Q: What is the target, and where is the site?

A: It is an EthD domain-containing protein from an Actinomycetes bacterium. The site combines helical surface, a loop and an adjoining strand, and is rich in acidic side chains.

Q: Here is the target sequence: MICFLSARRLKPGAFDDFRRAWEPERWPPEAIRAYHLSSPDDENLVVSFGLYEGGLADRERIRDGHGDDAGRLNRIADHVEETLLEGVFEVVEEVEPAGA

And here is the starting design, a 75-residue minibinder: HELTEEERERLRAVLEVKLPELEEEIEANEASDDVKEAFADARAAFEAGELKKALQYYKNVARFAIPGFDPDNFF

Computed backbone of the complex, before any changes:
């Protein structure tokens, strides 16, 4: 399982525009789930990540499976003040909390 | 942050060299229509004088067109 993650500071009030720009043309079959996280400490700080079946060796093929990633990055950039972190990560552990 | 006039002129000079080089890589590698369209947007931003946008678009395109491209080390 791998994760594409970005932490970005958006331009003021830009979340809805960013969210529309962020939407890929399609989802590859490896796609499991994606999240956008916000922070109470900075209203324009957004962490976005997607989880995909596969290993790090599959990362380019999986990324290409969105179809429009070069144009998509350009559309996203119009709404971003600063990118704080960006990367591909391997999920090395999933922790299941014991019982409720 | 805003660019000073000196930073602006330096960036313009860099992009005058880097955009044609990227175009050659795109053609040589038979890049996708998505990459080609994104490059056209980078060049249009540069021609419009939107140098920070053009730089960001250049980096976004180069990640897909140049093997091993490092967006933090292209000066």
């Amino acid at each position: 399982m791998i994760c594409f993650l970005s932490a970005r500071r958006l331009k003021p009030g830009a979340f809805d525009d960013f969210r529309r720009a962020w939407e890929p043309e399609r989802w590859p079959p490896e796609a499991i789930r994606a999240y956008h996280l916000s922070s109470p400490d900075d209203e324009n700080l957004v962490v976005s990540f997607g989880l995909y079946e596969g290993g790090l060796a599959d990362r380019e093929r999986i990324r290409d499976g969105h179809g429009d990633d070069a144009g998509r990055l350009n559309r996203i950039a119009d709404h971003v003040e600063e990118t704080l972190l960006e990367g591909v990560f391997e999920v090395v552990e999933e922790v299941e909390p014991a019982g409720a | 942050h805003e660019l000073t006039e000196e930073e602006r002129e330096r960036l313009r000079a860099v992009l005058e060299v880097k955009l044609p080089e990227l175009e050659e890589e795109i053609e040589a590698n038979e890049a996708s229509d998505d990459v080609k369209e994104a490059f056209a947007d980078a060049r249009a931003a540069f021609e419009a004088g939107e140098l920070k946008k053009a730089l960001q678009y250049y980096k976004n395109v180069a990640r897909f067109a140049i093997p091993g491209f490092d967006p933090d080390n292209f000066f």

How do they meet?

A: Binder helix 2 sits against target D68 to N74, while helix 3 extends across target R63, L73, N74, D78 and E86. All structures and outcomes here are computed predictions, plausible but untested. Each round mutates the best binder so far, called the reference.

Q: Evaluate the effect of A40E on affinity.

A: No discernible effect is predicted. Neither alanine nor glutamate at this helix 2 position keeps in contact with the target. The starting design remains the reference.

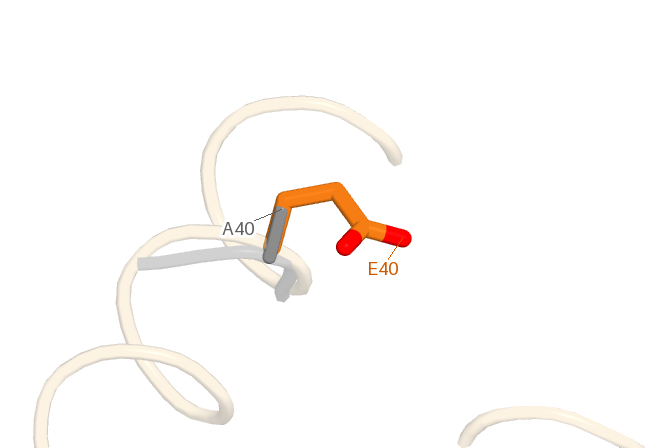
A40E, with no target residue near enough to draw; close-ups show old side chains in gray, new ones in orange and target residues in blue. These views use one predicted model apiece and draw its polar contacts as dashes; the text counts only contacts that most of the models share.

Q: Following A38P/N60H/R63M, how does the binder compare with the reference?

A: It is predicted to bind far worse, with no reliable placement on the target. In the reference, binder A38 rests on target A70, N60 hydrogen-bonds to target N74 and the L73 backbone, and binder R63 pairs with target E86. Proline could distort helix 2 and histidine could spoil the hydrogen bonds, but their effects cannot be separated.

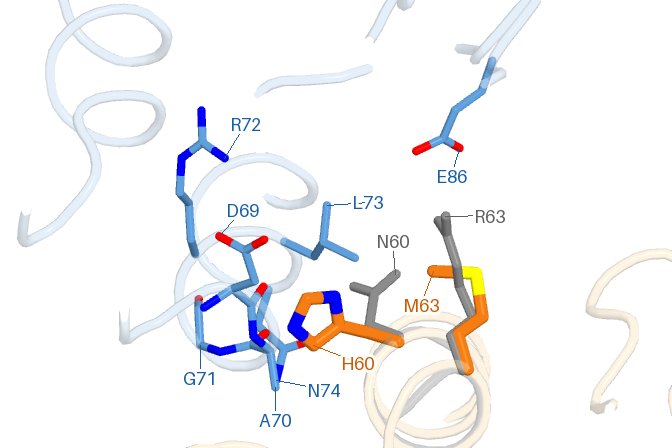
N60H and R63M overlaid on the reference pose, near target L73, N74 and E86.

Q: What is your verdict on V35H/Y57F/N60Q: help, hindrance or neither?

A: A large predicted hindrance, leaving no convincing complex. Binder V35 only grazes target A70. Phenylalanine lacks the hydroxyl that Y57 offers target D78, and glutamine lengthens the reach of N60's amide. Any of these mutations could be responsible.

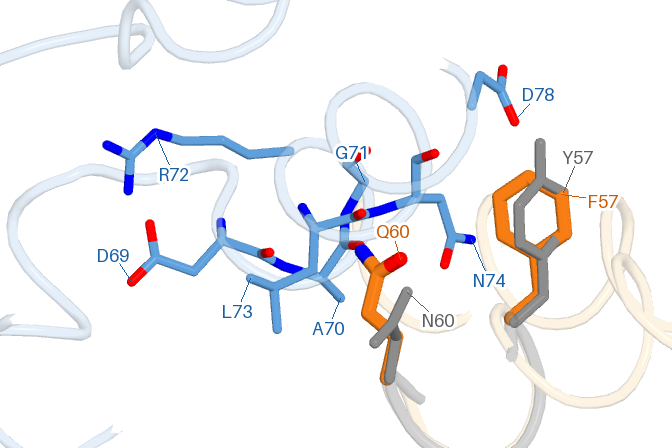
N60Q and Y57F overlaid on the reference pose, near target L73, N74 and D78.

Q: Does H1S/E5P/R63I give better affinity than the reference?

A: Yes, predicted affinity improves, and this becomes the reference. Binder R63 formed a salt bridge with target E86 but also lay near the target's own R63. Isoleucine gives up both, lightly touching target R63 and L73, so relief of charge repulsion may outweigh the lost bridge. Binder S1 now brushes target E81, and position 5 stays clear of the target. No mutation can be credited alone.

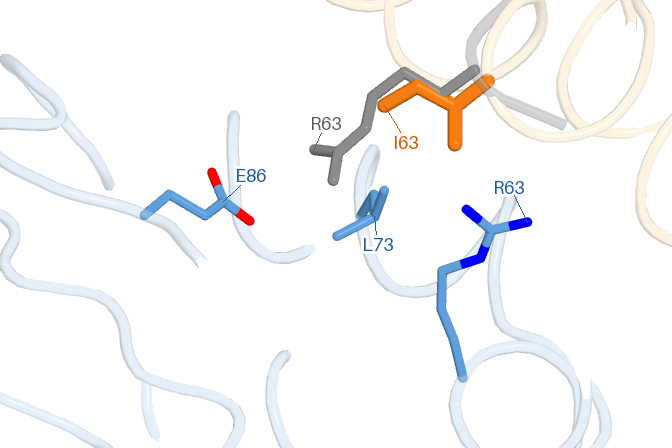
R63I beside target R63, L73 and E86.

Q: Should V14A/E25D/D41E/D72Q be considered a gain-of-binding variant?

A: Yes, it is predicted to gain binding, and all four mutations carry forward. Binder D41 merely skimmed target N74, whereas the longer E41 forms a salt bridge with target R75. In the binder's tail, D72 had no lasting contact, but Q72 lies against target L85, E86, G87 and F89. A neutral amide plausibly suits the area around acidic E86 better. Positions 14 and 25 remain outside the interface. Some contacts from binder D34 and A38 disappear, while Q56 gains a hydrogen bond to target T83.

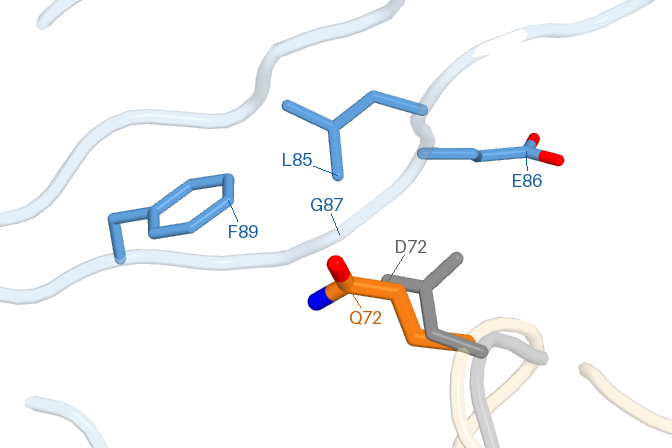
D72Q, with the old binder overlaid on the new pose, beside target L85, E86, G87 and F89.

Q: Evaluate the effect of E41R/K52R/Y57F.

A: Predicted affinity falls sharply. Binder R41 trades the salt bridge with target R75 for one with D78, and R52 gains one with target E82. F57 still touches target N74 but loses tyrosine's contact with A77 and hydrogen bond to D78. The new charge pairs apparently cannot make up for what is lost.

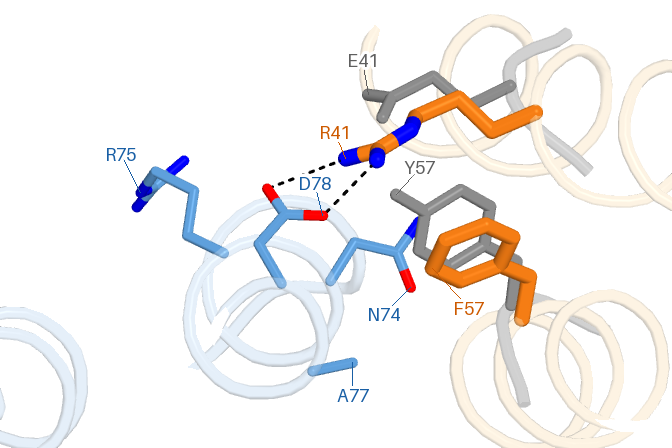
Y57F and E41R beside target N74, R75, A77 and D78.

Q: Following N60Q, how does the binder compare with the reference?

A: It binds far worse in the model, which finds no dependable pose. In helix 3, N60 nestles against target L73 and hydrogen-bonds to both its backbone and N74. Glutamine offers the same amide one carbon farther out, so this position appears to need an exact length as well as the proper chemistry.

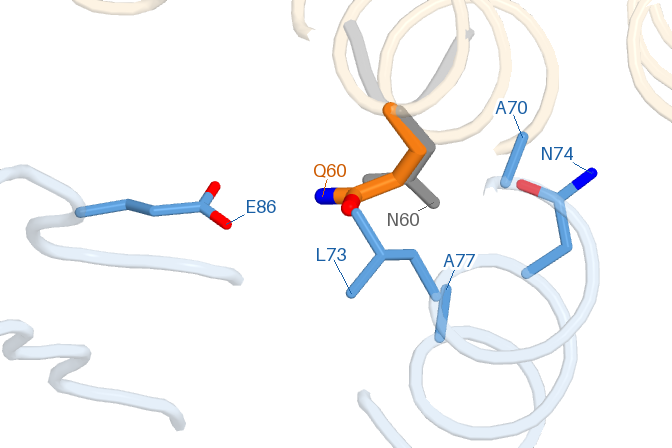
N60Q overlaid on the reference pose, near target A70, L73 and N74.

Q: Is A38R/Y57H/N60D/I63T a help, a hindrance or neither?

A: A major hindrance by prediction, with no credible docking. Arginine may crowd the spot where binder A38 meets target A70, and histidine may fall short of target D78. Aspartate matches N60's size but cannot donate a hydrogen bond to the target's L73 backbone. Threonine makes the contact with target R63 more polar.

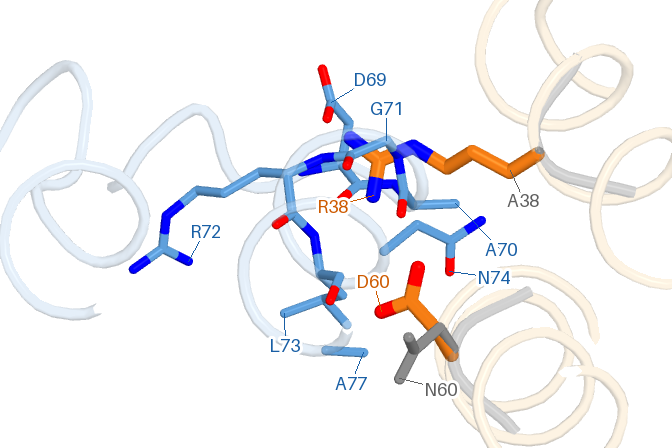
N60D and A38R overlaid on the reference pose, near target A70, L73 and N74.

Q: Does D34T/Y57H/P67Q/Q72R give better affinity than the reference?

A: No, predicted affinity is much poorer, and the binder's placement is uncertain. N60 remains, but the mutations replace binder D34, which hydrogen-bonds to the target backbone at A70 and G71, Y57, which bonds to target D78, and Q72 on the target strand. Binder P67 had only marginal contact with target E60. Several supports may be failing together.

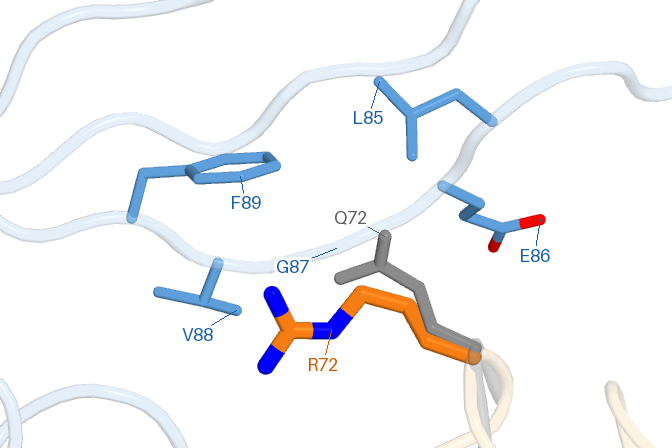
Q72R beside target L85, E86, G87 and F89.

Q: Should V35M/Y57V/F64G be considered a gain-of-binding variant?

A: No, it is predicted to lose binding heavily, with no trustworthy pose. Binder F64 covers a patch formed by target R63, D68, D69, A70 and L73. Glycine leaves nothing to cover it and may loosen helix 3. Valine cannot reproduce Y57's bond to target D78, and methionine adds bulk near target A70.

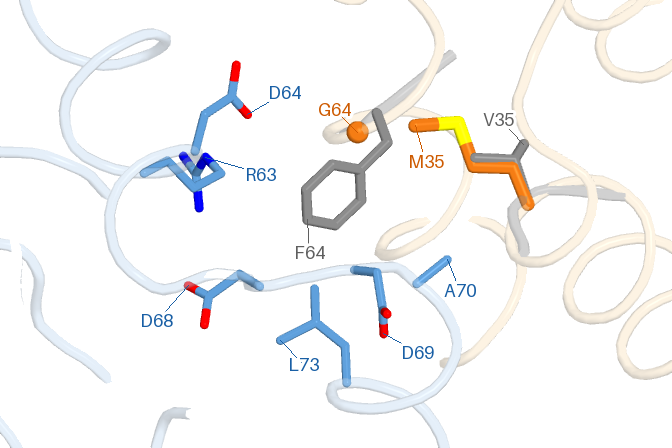
F64G and V35M overlaid on the reference pose, near target R63, D69, A70 and L73.

Q: Evaluate the effect of S1E.

A: Predicted affinity decreases. Serine at the binder's N-terminus lightly touches target E82. Glutamate gains a backbone hydrogen bond there but brings negative charges together. Repulsion is the likely cost, even though binder Q72 also gains a bond to the target's E86 backbone.

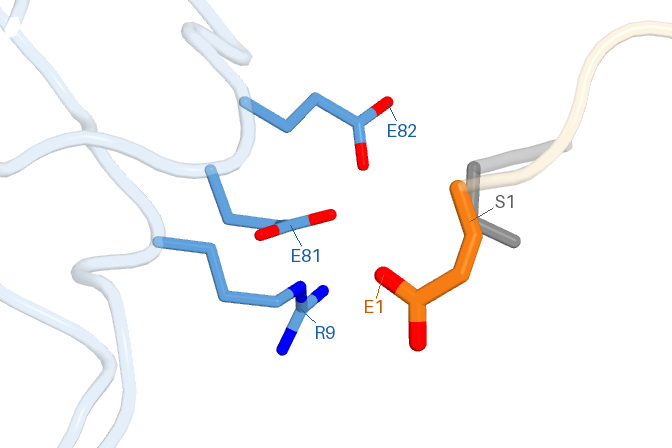
S1E beside target R9, E81 and E82.

Q: Following I63V, how does the binder compare with the reference?

A: It is expected to bind comparably. Both branched, nonpolar side chains lean on target R63, so isoleucine's extra carbon seems to add little. The reference keeps I63.

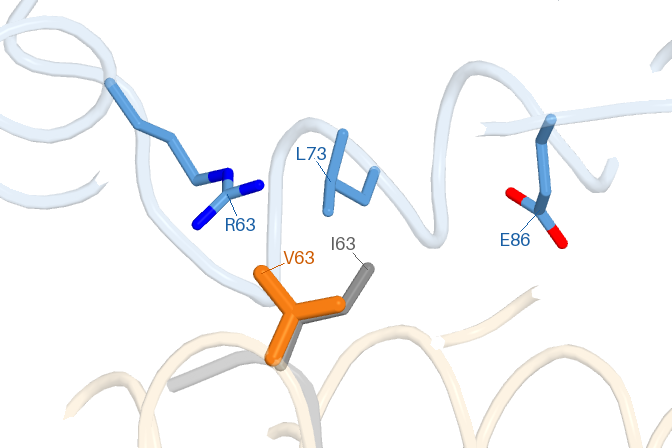
I63V beside target R63, L73 and E86.

Q: What is your verdict on S1D/A38I/V61I/Q72Y?

A: A severe predicted hindrance, with no well-defined complex. Aspartate puts negative charge near target E82, as S1E did. Binder A38 and V61 both border target A70, where larger side chains may not fit, and tyrosine replaces Q72's amide with a bulky ring. The cause remains unresolved.

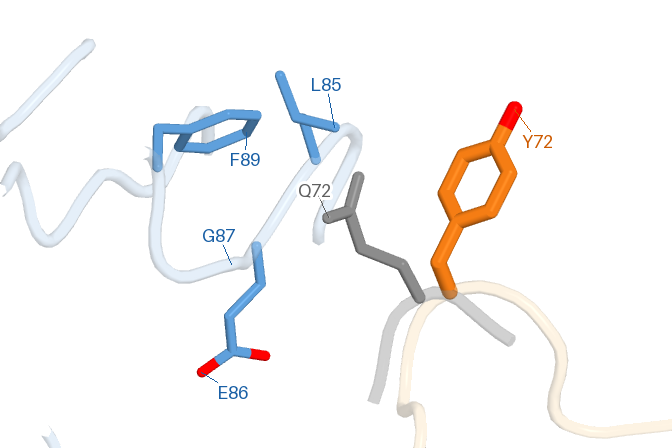
Q72Y overlaid on the reference pose, near target L85, E86, G87 and F89.

Q: Does N60I/I63K/F64I/Q72D give better affinity than the reference?

A: No, computed affinity is far poorer, and no pose is reliable. Binder I60 cannot make asparagine's side-chain hydrogen bonds, and I64 lacks the broad ring that covered target L73 and its neighbours. K63 returns positive charge beside target R63, while D72 returns negative charge near target E86.

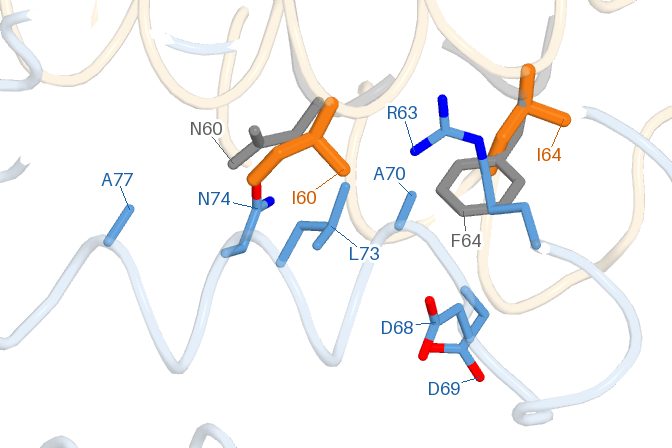
F64I and N60I overlaid on the reference pose, near target R63, A70, L73 and N74.

Q: Should E41D/N60A/P67L be considered a gain-of-binding variant?

A: No, the model predicts a large loss and cannot place the binder with confidence. Alanine removes the amide linking binder N60 to target L73 and N74, a likely cause given N60Q. Shortening E41 may also break its bridge to target R75, and leucine frees a loop that proline constrained.

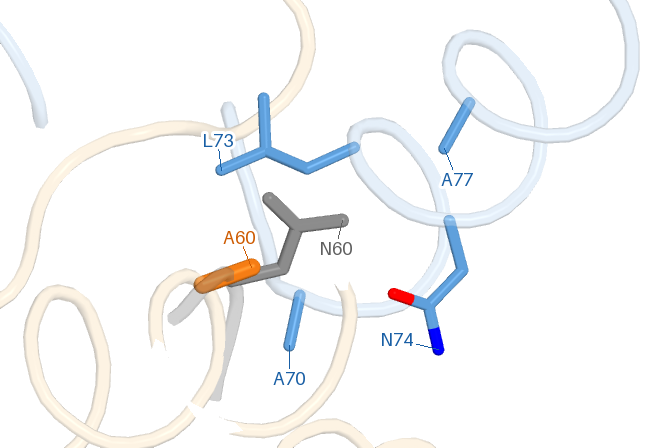
N60A overlaid on the reference pose, near target A70, L73, N74 and A77.

Q: Evaluate the effect of L55K.

A: Predicted affinity increases, making this the reference. Neither side chain at this helix 3 position has steady target contact, so the effect looks indirect. Binder K52 gains a salt bridge with target E81, and Q56 leaves target T83 to touch A77 and hydrogen-bond to the V80 backbone. Binder G68 loses a bond to target E60. Added positive charge may suit the acidic surface.

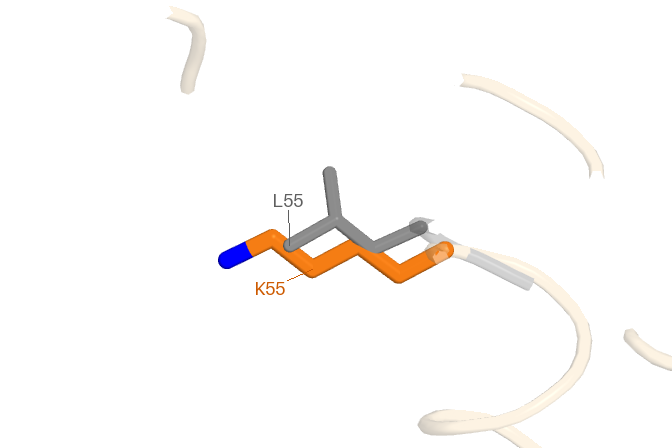
L55K, with no target residue near enough to draw.

Q: Following D34N/E41Q/P71Y, how does the binder compare with the reference?

A: It is predicted to bind worse. Binder N34 replaces a like-charge encounter with a hydrogen bond to target D69, but loses the bond to the A70 backbone. Q41 exchanges the salt bridge with target R75 for a hydrogen bond to N74. Y71 extends proline's contact with target E86 to G87 and V88. Binder K52 and Q56 also lose their recent gains. The losses seem to outweigh the wider contact.

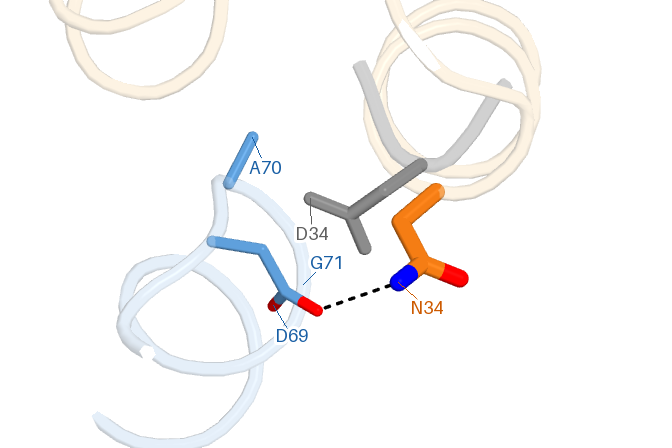
D34N beside target D69, A70 and G71.

Q: Which design comes out best?

A: The one carrying H1S/E5P/V14A/E25D/D41E/L55K/R63I/D72Q. It is predicted to bind far better than the start, with a confidently modelled interface.

Its sequence is: SELTPEERERLRAALEVKLPELEEDIEANEASDDVKEAFAEARAAFEAGELKKAKQYYKNVAIFAIPGFDPQNFF

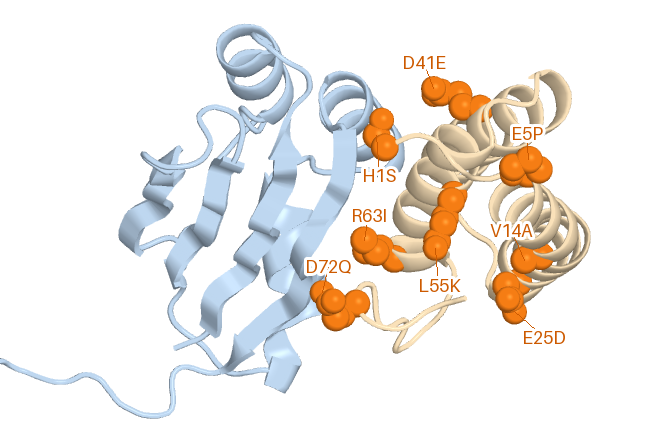
The final complex, with the target pale blue, the binder pale orange and side chains that differ from the start as orange spheres.

Q: What does this target want from a binder?

A: The predictions favor a helix 3 core of asparagine at 60, bonded to target L73 and N74, tyrosine at 57, reaching target D78, and phenylalanine at 64, covering the patch around target A70 and L73. Every variant altering these fares far worse, though only N60 is changed alone.

Around that core, they favor isoleucine or valine at binder position 63 and lysine at 55. Evidence from combined mutations supports aspartate at 34 for the target backbone, a small residue at 38, glutamate at 41 for target R75, and neutral glutamine at 72 along the strand. Binder K52 and K59 complement target E81 and E86.

The models argue against lengthening N60 or placing an acidic side chain at the binder's N-terminus. More tentatively, avoid positive charge facing target R63, crowding around target A70, and giving up the bonds to target R75 and D78 for new contacts elsewhere.